# Nanobody variants against UPF0147 protein DRN81_01640

The target was UPF0147 protein DRN81_01640 from Thermoproteota.

Target sequence: METEEKFKEELDRARQILIKIIRDTSVPRNIRRAATDALAALNEEKRTPGVRASTAISYLNEIINDINMPFSTRSQILMCIGVLEQVKD

Starting nanobody, numbered sequentially rather than by an antibody scheme: QVQLVESGGGLVQPGGSLRLSCAASGRGSLSSTMNWVRQPPGKGLEWVSGIFDYGNFPTYADSVEGRFTIIRDNDKKMVYLQMTSLKTEDTAVYYCAKGVGIRGRYSGDYEGQGTQVTVSS

Here is the predicted structure of the unmutated complex.
Amino acid sequence: METEEKFKEELDRARQILIKIIRDTSVPRNIRRAATDALAALNEEKRTPGVRASTAISYLNEIINDINMPFSTRSQILMCIGVLEQVKD
Amino acid sequence: QVQLVESGGGLVQPGGSLRLSCAASGRGSLSSTMNWVRQPPGKGLEWVSGIFDYGNFPTYADSVEGRFTIIRDNDKKMVYLQMTSLKTEDTAVYYCAKGVGIRGRYSGDYEGQGTQVTVSS
């Protein structure tokens, strides 16, 4: 059981942002899939928090410039990336 | 402690259909990602399909996409795999698992007893 995690606040904040994107059916499917992959990466217990964060960031960067990206969703993704950039180990 | 119990396997002919069920017993809830993985005879684990907690993003290995459908029911703590157009290469023990499946790669430590699917004429 994981009871404490060094970057818990950052990871939890990123998870909440990603969950909101995934749940928003007005967001294009490819973008919600990238957010789903990023969230899964944050939960990959075999890897360190830093590796989880960098992997999630790479998935989000793949779609950050998608022309169908809603304005508010782009802002959410950039916020998520910024939070995850603080997770270094 | 959550235990995952797979069922619904059996012997089917090529082209047939089968639905696997995974029941979570114990006090925990289903994980944020739930997956089906399989172990063909004499081979290692192969990721088949995954589904995220908030429902709308099933993912599939290329080898099963279009033929298999993963479904989760959080209220009943159930995960299903509806298999159609079965092929002999789908023969395996199928496990329901918590870990994460990302872009065809499975990463996880938990396996139940599994359920045997045999596709043979």

All structures and binding outcomes described here were computed, not measured.

## 1. R103S

Binder Arg103 formed salt bridges with target Asp37 and Glu62 and lay against Tyr59. Its mutation to serine was disfavored by the calculation, and the starting design remained the reference. The variant could not be placed reliably, probably because a short, neutral side chain cannot bridge two carboxylates.

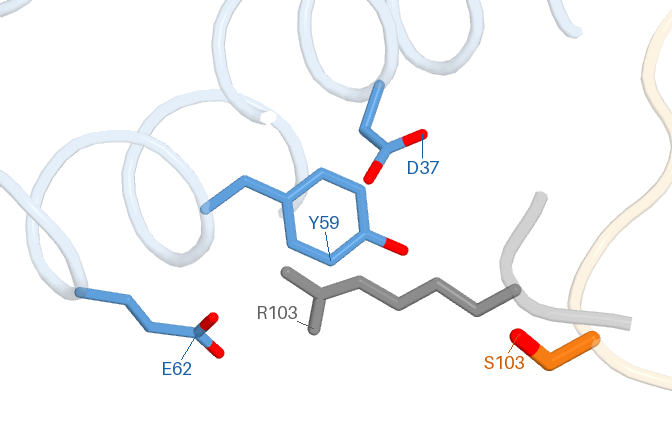
R103S overlaid on the reference pose, with the old side chain gray, the new one orange and target Asp37, Tyr59 and Glu62 blue. Only one of the repeated predictions is pictured each time, with dashes for its possible hydrogen bonds; the text goes by what most predictions agree on, which may be fewer bonds.

## 2. S107N

Asparagine replaced binder Ser107, which touched target Glu44 and hydrogen-bonded to it. The variant came out about level in the prediction and was not kept. Asn107 only grazed Glu44, and binder Ile102 lost contact with target Ala41, suggesting that the serine's hydrogen bond contributed little.

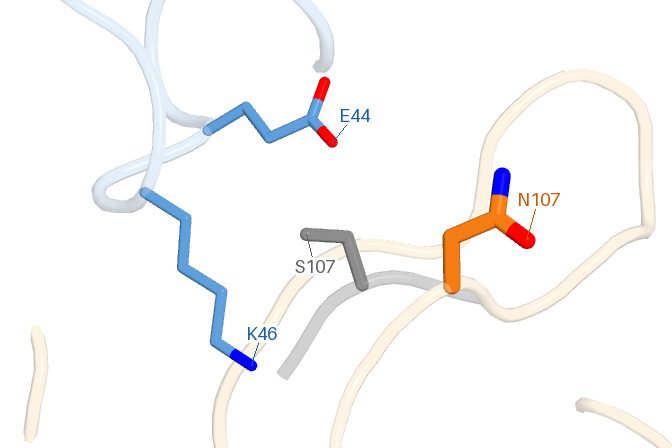
S107N beside target Glu44 and Lys46.

## 3. F57D

Binder Phe57, resting against target Arg29, Arg32, Arg33 and Thr36, was changed to aspartate. This variant came out behind the reference in the prediction. No dependable pose emerged, so a complementary charge near the arginines apparently could not replace the ring's broad packing surface.

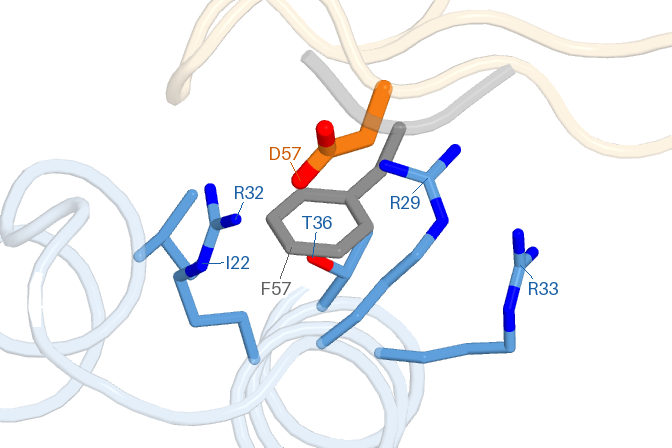
F57D overlaid on the reference pose, with target Ile22, Arg29, Arg32, Arg33 and Thr36.

## 4. I102W

Tryptophan replaced binder Ile102, which sat against target Ala40, Ala41 and Tyr59. The calculation disfavored the mutation. The binder's placement became uncertain, perhaps because the indole was too bulky for a spot where small alanines let the binder closely approach the target helix.

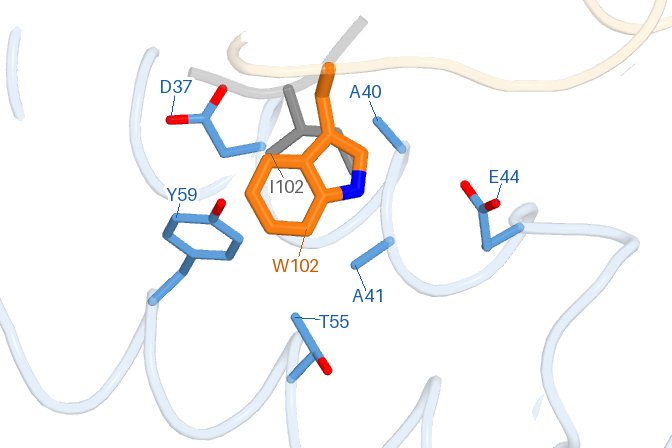
I102W among target Asp37, Ala40, Ala41, Glu44, Thr55 and Tyr59.

## 5. S107D

Binder Ser107, the hydrogen-bond partner of target Glu44, became aspartate. The calculation neither favored nor disfavored the variant, and the reference stood. Asp107 made no persistent contact and the pose shifted: binder Phe52, Tyr54 and Phe57 gained target Ala40, Arg15 and Ile19, respectively, while binder Tyr54 and Val100 left target Arg23 and Asn43. These changes may have offset one another.

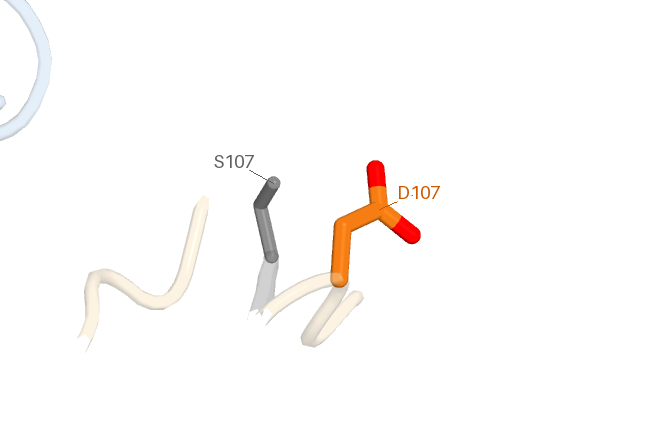
S107D, with the earlier binder superposed on the variant's pose and no target residue near enough to draw.

## 6. S32G

Binder Ser32, which had no lasting target contact, was reduced to glycine. The variant came out ahead in the prediction and became the reference. Gly32 only brushed target Glu45, but the binder repositioned. Its Phe52 exchanged target Thr36 for Ala40 and Asn43, its Tyr54 exchanged Arg23 for Asp12, and its Ile102 lost Ala41. Glycine's small size or backbone freedom may have allowed this new seating.

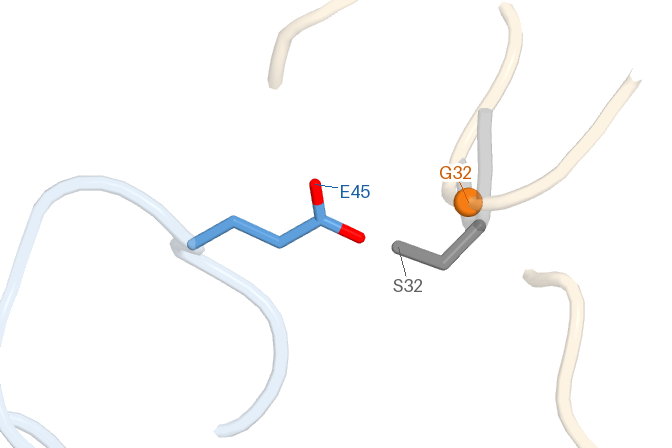
S32G near target Glu45, with the earlier binder superposed on the variant's pose.

## 7. G55E

Glutamate was introduced at binder Gly55, which had no consistent partner on the target. The mutation was strongly favored by the calculation and joined S32G in the reference. Glu55 formed a salt bridge with target Arg23, the likeliest source of the gain, since it supplied a charge pair that glycine could not. Elsewhere, binder Tyr60 gained a backbone hydrogen bond with target Arg33, and binder Tyr54 lost target Gln16.

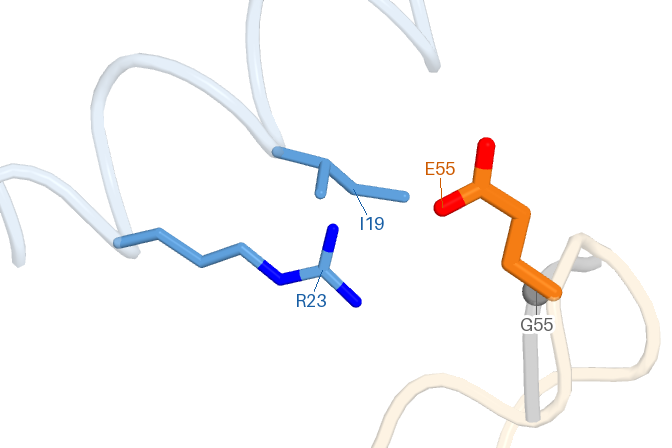
G55E with target Ile19 and Arg23.

## 8. F57V

In the current pose, binder Phe57 covered target Ile19, Ile22, Arg23 and Leu39. Valine at this position came out behind in the prediction. It reached only Ile19, suggesting that it was too small for this largely nonpolar patch. Binder Glu55 added contacts with target Ile19 and Arg23, but binder Tyr54 and Val100 lost target Asp12 and Ala40, respectively.

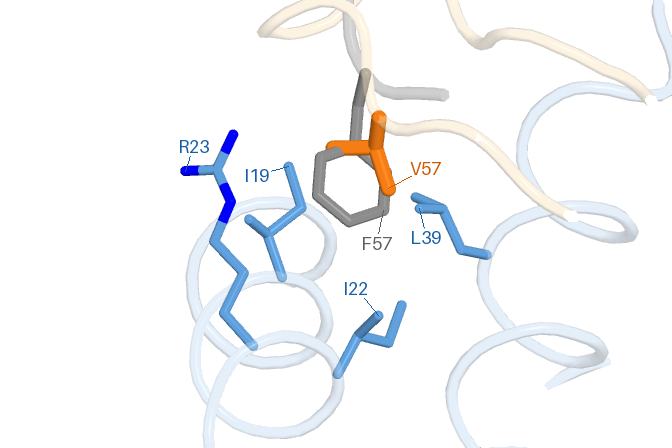
F57V facing target Ile19, Ile22, Arg23 and Leu39.

## 9. R103L

Leucine replaced binder Arg103, which paired with target Asp37 and Glu62, made a backbone hydrogen bond with Asp37 and leaned on Tyr59. The variant fell far behind in the prediction. It had no well-defined binding mode, plausibly because leucine offered only hydrocarbon to an acidic site.

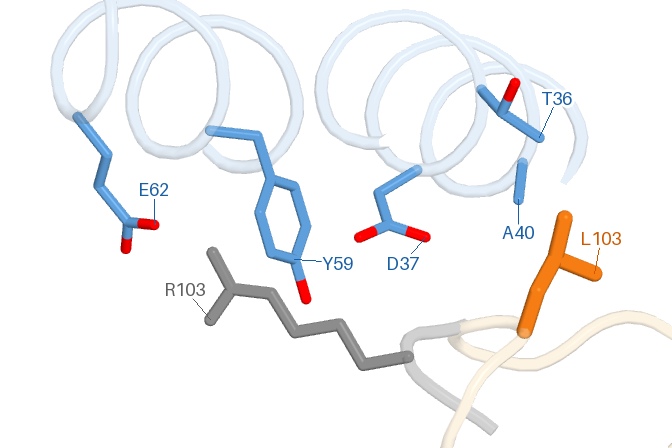
R103L with target Thr36, Asp37, Ala40, Tyr59 and Glu62.

## 10. F57D

Aspartate again replaced binder Phe57, this time with the ring lying on target Ile19, Ile22, Arg23 and Leu39. The calculation strongly disfavored the variant. The complex was not modelled with confidence, consistent with lost packing and the cost of burying a carboxylate among aliphatic side chains.

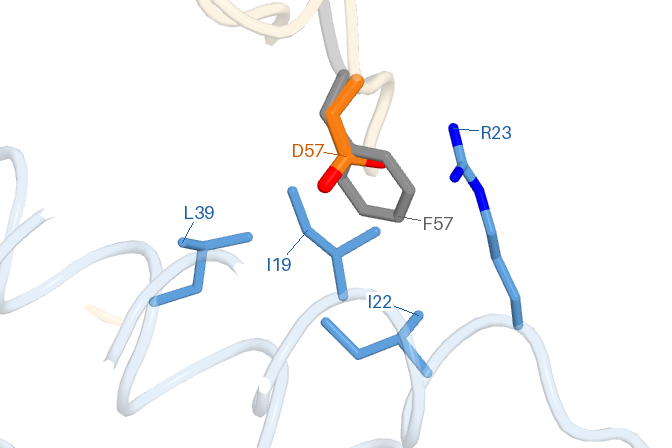
F57D overlaid on the reference pose, with target Ile19, Ile22, Arg23 and Leu39.

## 11. Y54W

Binder Tyr54, in contact with target Asp12, Arg15 and Ile19, was enlarged to tryptophan. This variant came out far behind the reference in the prediction. Trp54 kept Arg15 and Ile19 but traded Asp12 for target Leu39 and Asn43, while binder Val100 lost target Ala40. The larger ring may have fitted poorly, although the contacts did not explain so large a decline.

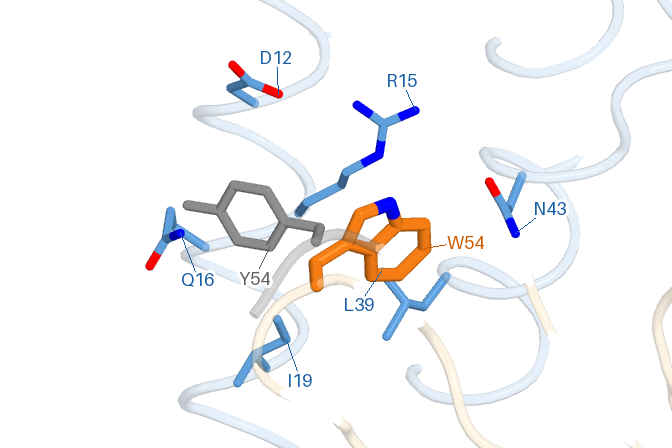
Y54W among target Asp12, Arg15, Gln16, Ile19, Leu39 and Asn43.

## 12. G101Y

Tyrosine replaced binder Gly101, which made marginal contact with target Ala40. The calculation favored the mutation, and it was carried forward with S32G and G55E. Tyr101 still only skimmed Ala40, and binder Thr59, Tyr60 and Glu65 lost their respective interactions with target Thr36, Arg33 and Arg29. The contacts did not account for the gain; one possibility is that replacing glycine stiffened the loop bearing Ile102 and Arg103.

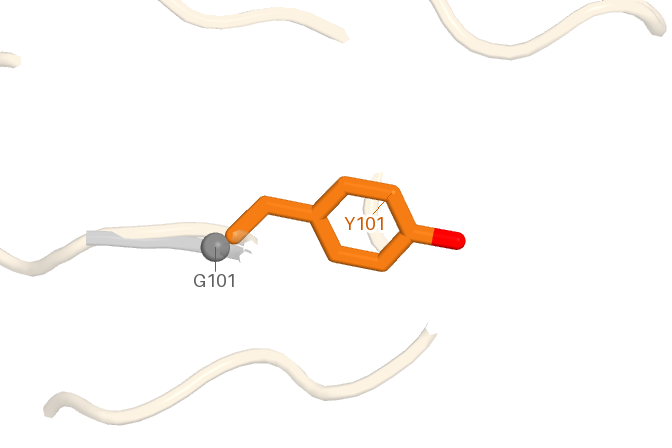
G101Y, with no target residue near enough to draw.

## 13. R103V

Binder Arg103, now salt-bridged to target Glu62, touching Tyr59 and Asp37 and retaining its backbone hydrogen bond, became valine. The variant was strongly disfavored by the calculation. Val103 scarcely reached target Arg33 and Asp37, and the bridge from binder Glu55 to target Arg23 disappeared. New contacts, including a salt bridge from binder Asp109 to target Lys46, apparently could not compensate.

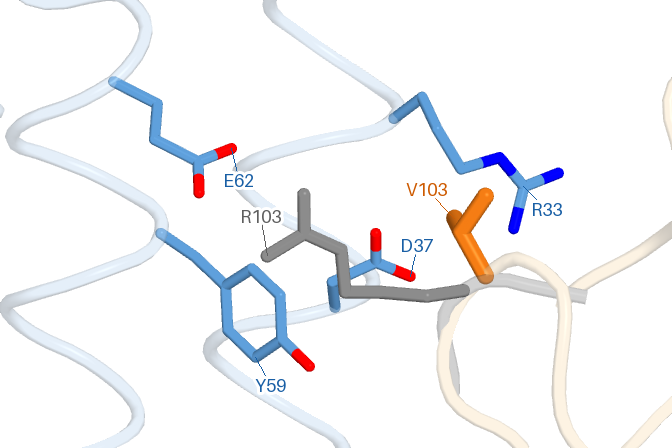
R103V near target Arg33, Asp37, Tyr59 and Glu62.

## 14. R103I

Isoleucine took the place of binder Arg103 against target Asp37, Tyr59 and Glu62. It came out far behind in the prediction. No reliable pose was obtained, again suggesting that aliphatic bulk could not stand in for arginine's reach and charge.

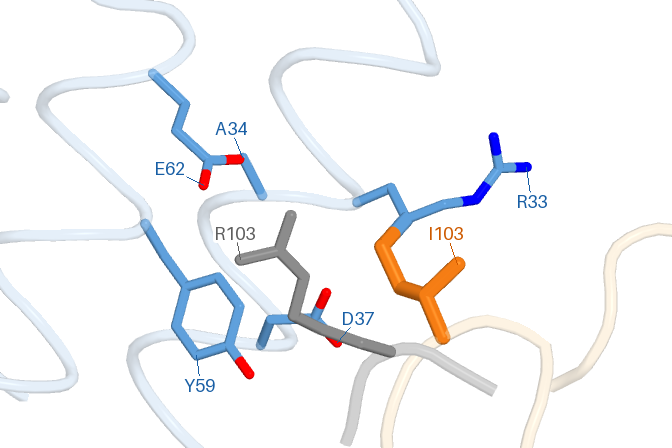
R103I with target Arg33, Ala34, Asp37, Tyr59 and Glu62.

## 15. G32K

Binder Gly32, lightly touching target Glu45, was mutated to lysine. The calculation disfavored the change. Lys32 lay against Glu45 and made a backbone hydrogen bond with it, but also approached the positive charge of target Arg15. Binder Thr33 and Val100 gained contacts with target Asn43 and Ala40, whereas binder Arg103 lost target Asp37. That loss and the repulsion probably outweighed the additions.

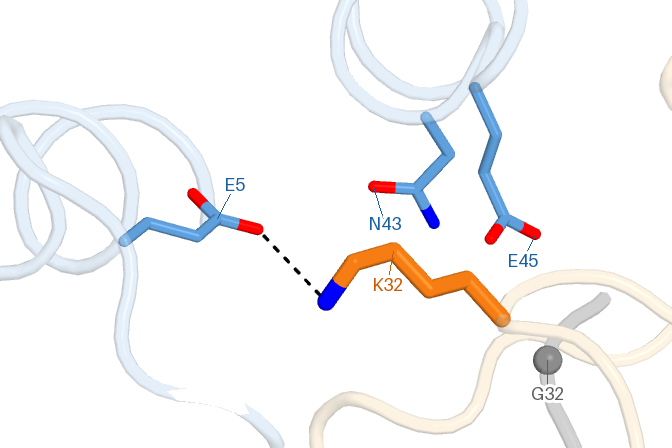
G32K beside target Glu5, Asn43 and Glu45.

## 16. Y54N

Asparagine replaced binder Tyr54, which in this reference spanned target Asp12, Arg15, Gln16 and Ile19. The variant finished far behind in the prediction. Asn54 retained only Arg15 and added a hydrogen bond to target Asn43, while binder Phe57 and Arg103 lost target Leu39 and Asp37, respectively. Removing the ring seemed to loosen the interface beyond its own site.

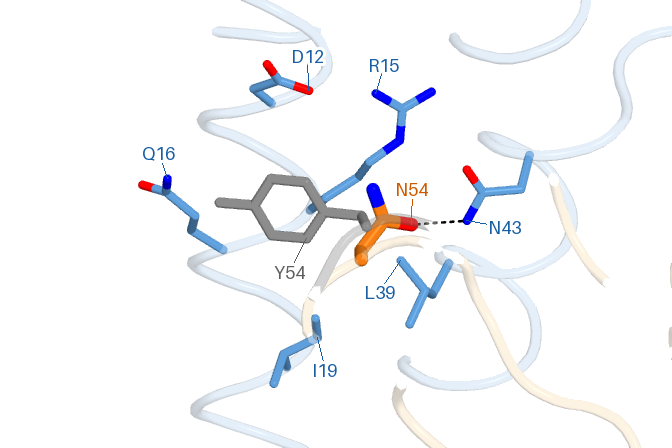
Y54N among target Asp12, Arg15, Gln16, Ile19, Leu39 and Asn43.

## 17. Y54H

Binder Tyr54, lying along the same target helix from Asp12 to Ile19, became histidine. The mutation was disfavored by the calculation. His54 touched only target Arg15, although binder Glu55 picked up target Ile19. The smaller, more polar ring presumably covered too little of the helix.

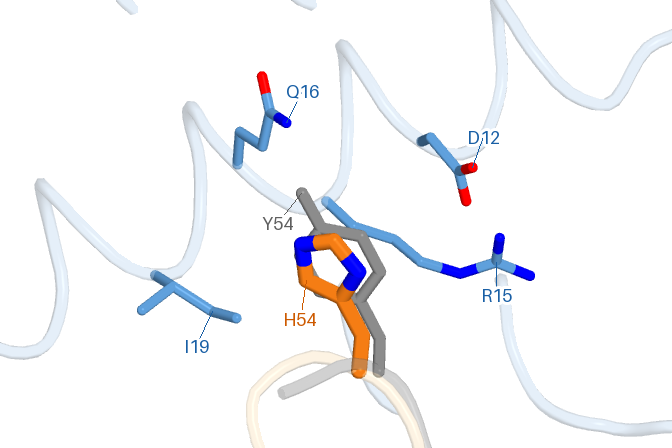
Y54H with target Asp12, Arg15, Gln16 and Ile19.

## 18. R103P

Proline replaced binder Arg103, the partner of target Asp37, Tyr59 and Glu62. The calculation strongly disfavored this variant, leaving the reference unchanged. Its position on the target was unresolved. Besides removing the charge, proline restricts the backbone and lacks an amide hydrogen, which may have disrupted the backbone hydrogen bond with Asp37.

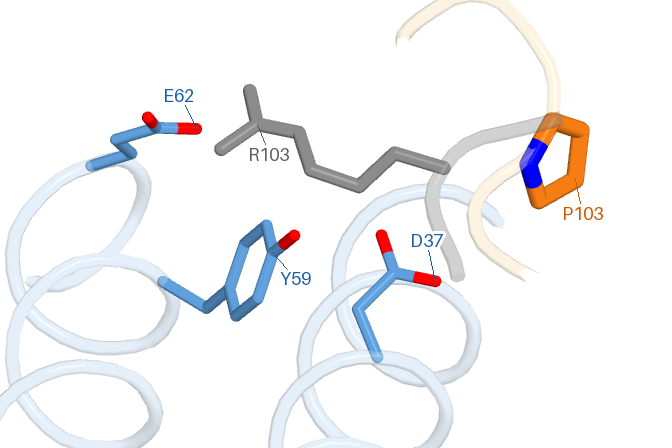
R103P near target Asp37, Tyr59 and Glu62.

## The final design and what the predictions favor

Variant 12, carrying S32G, G55E and G101Y, was the best overall. It came out far ahead of the starting nanobody in the prediction, with a confidently modelled interface.

Final sequence: QVQLVESGGGLVQPGGSLRLSCAASGRGSLSGTMNWVRQPPGKGLEWVSGIFDYENFPTYADSVEGRFTIIRDNDKKMVYLQMTSLKTEDTAVYYCAKGVYIRGRYSGDYEGQGTQVTVSS

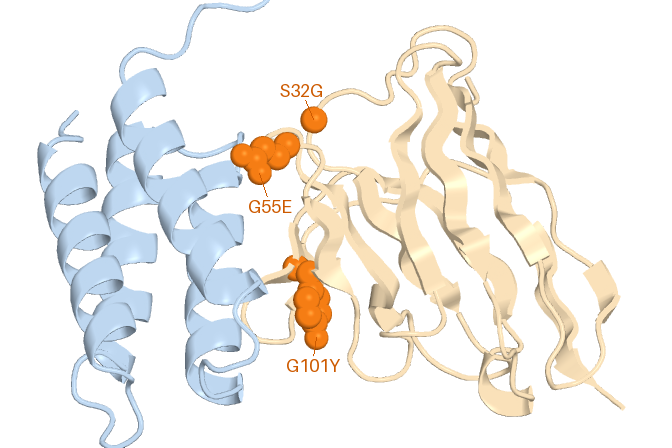
The final complex, with the target pale blue, the binder pale orange and side chains that differ from the start as orange spheres.

The predictions favor a binder that combines aromatic packing on the target helices with well-placed charge pairs. Binder position 54 prefers tyrosine along target Asp12, Arg15, Gln16 and Ile19, and position 57 prefers phenylalanine over target Ile19, Ile22, Arg23 and Leu39. The favored charges are binder Glu55 opposite target Arg23 and binder Arg103 beside target Asp37, Tyr59 and Glu62. Binder Phe52, Val100 and Asp62 also contact the target, the last through a salt bridge to its Arg29, but were never varied.

Elsewhere on the binder, the calculations favor isoleucine over tryptophan at 102, along with glycine at 32 and tyrosine at 101, both of which probably act indirectly. Position 107 tolerated both polar replacements. The predictions argue against shorter, uncharged residues at 103, loss of the ring at 57, larger or smaller substitutes for tyrosine at 54, and lysine at 32 near target Arg15.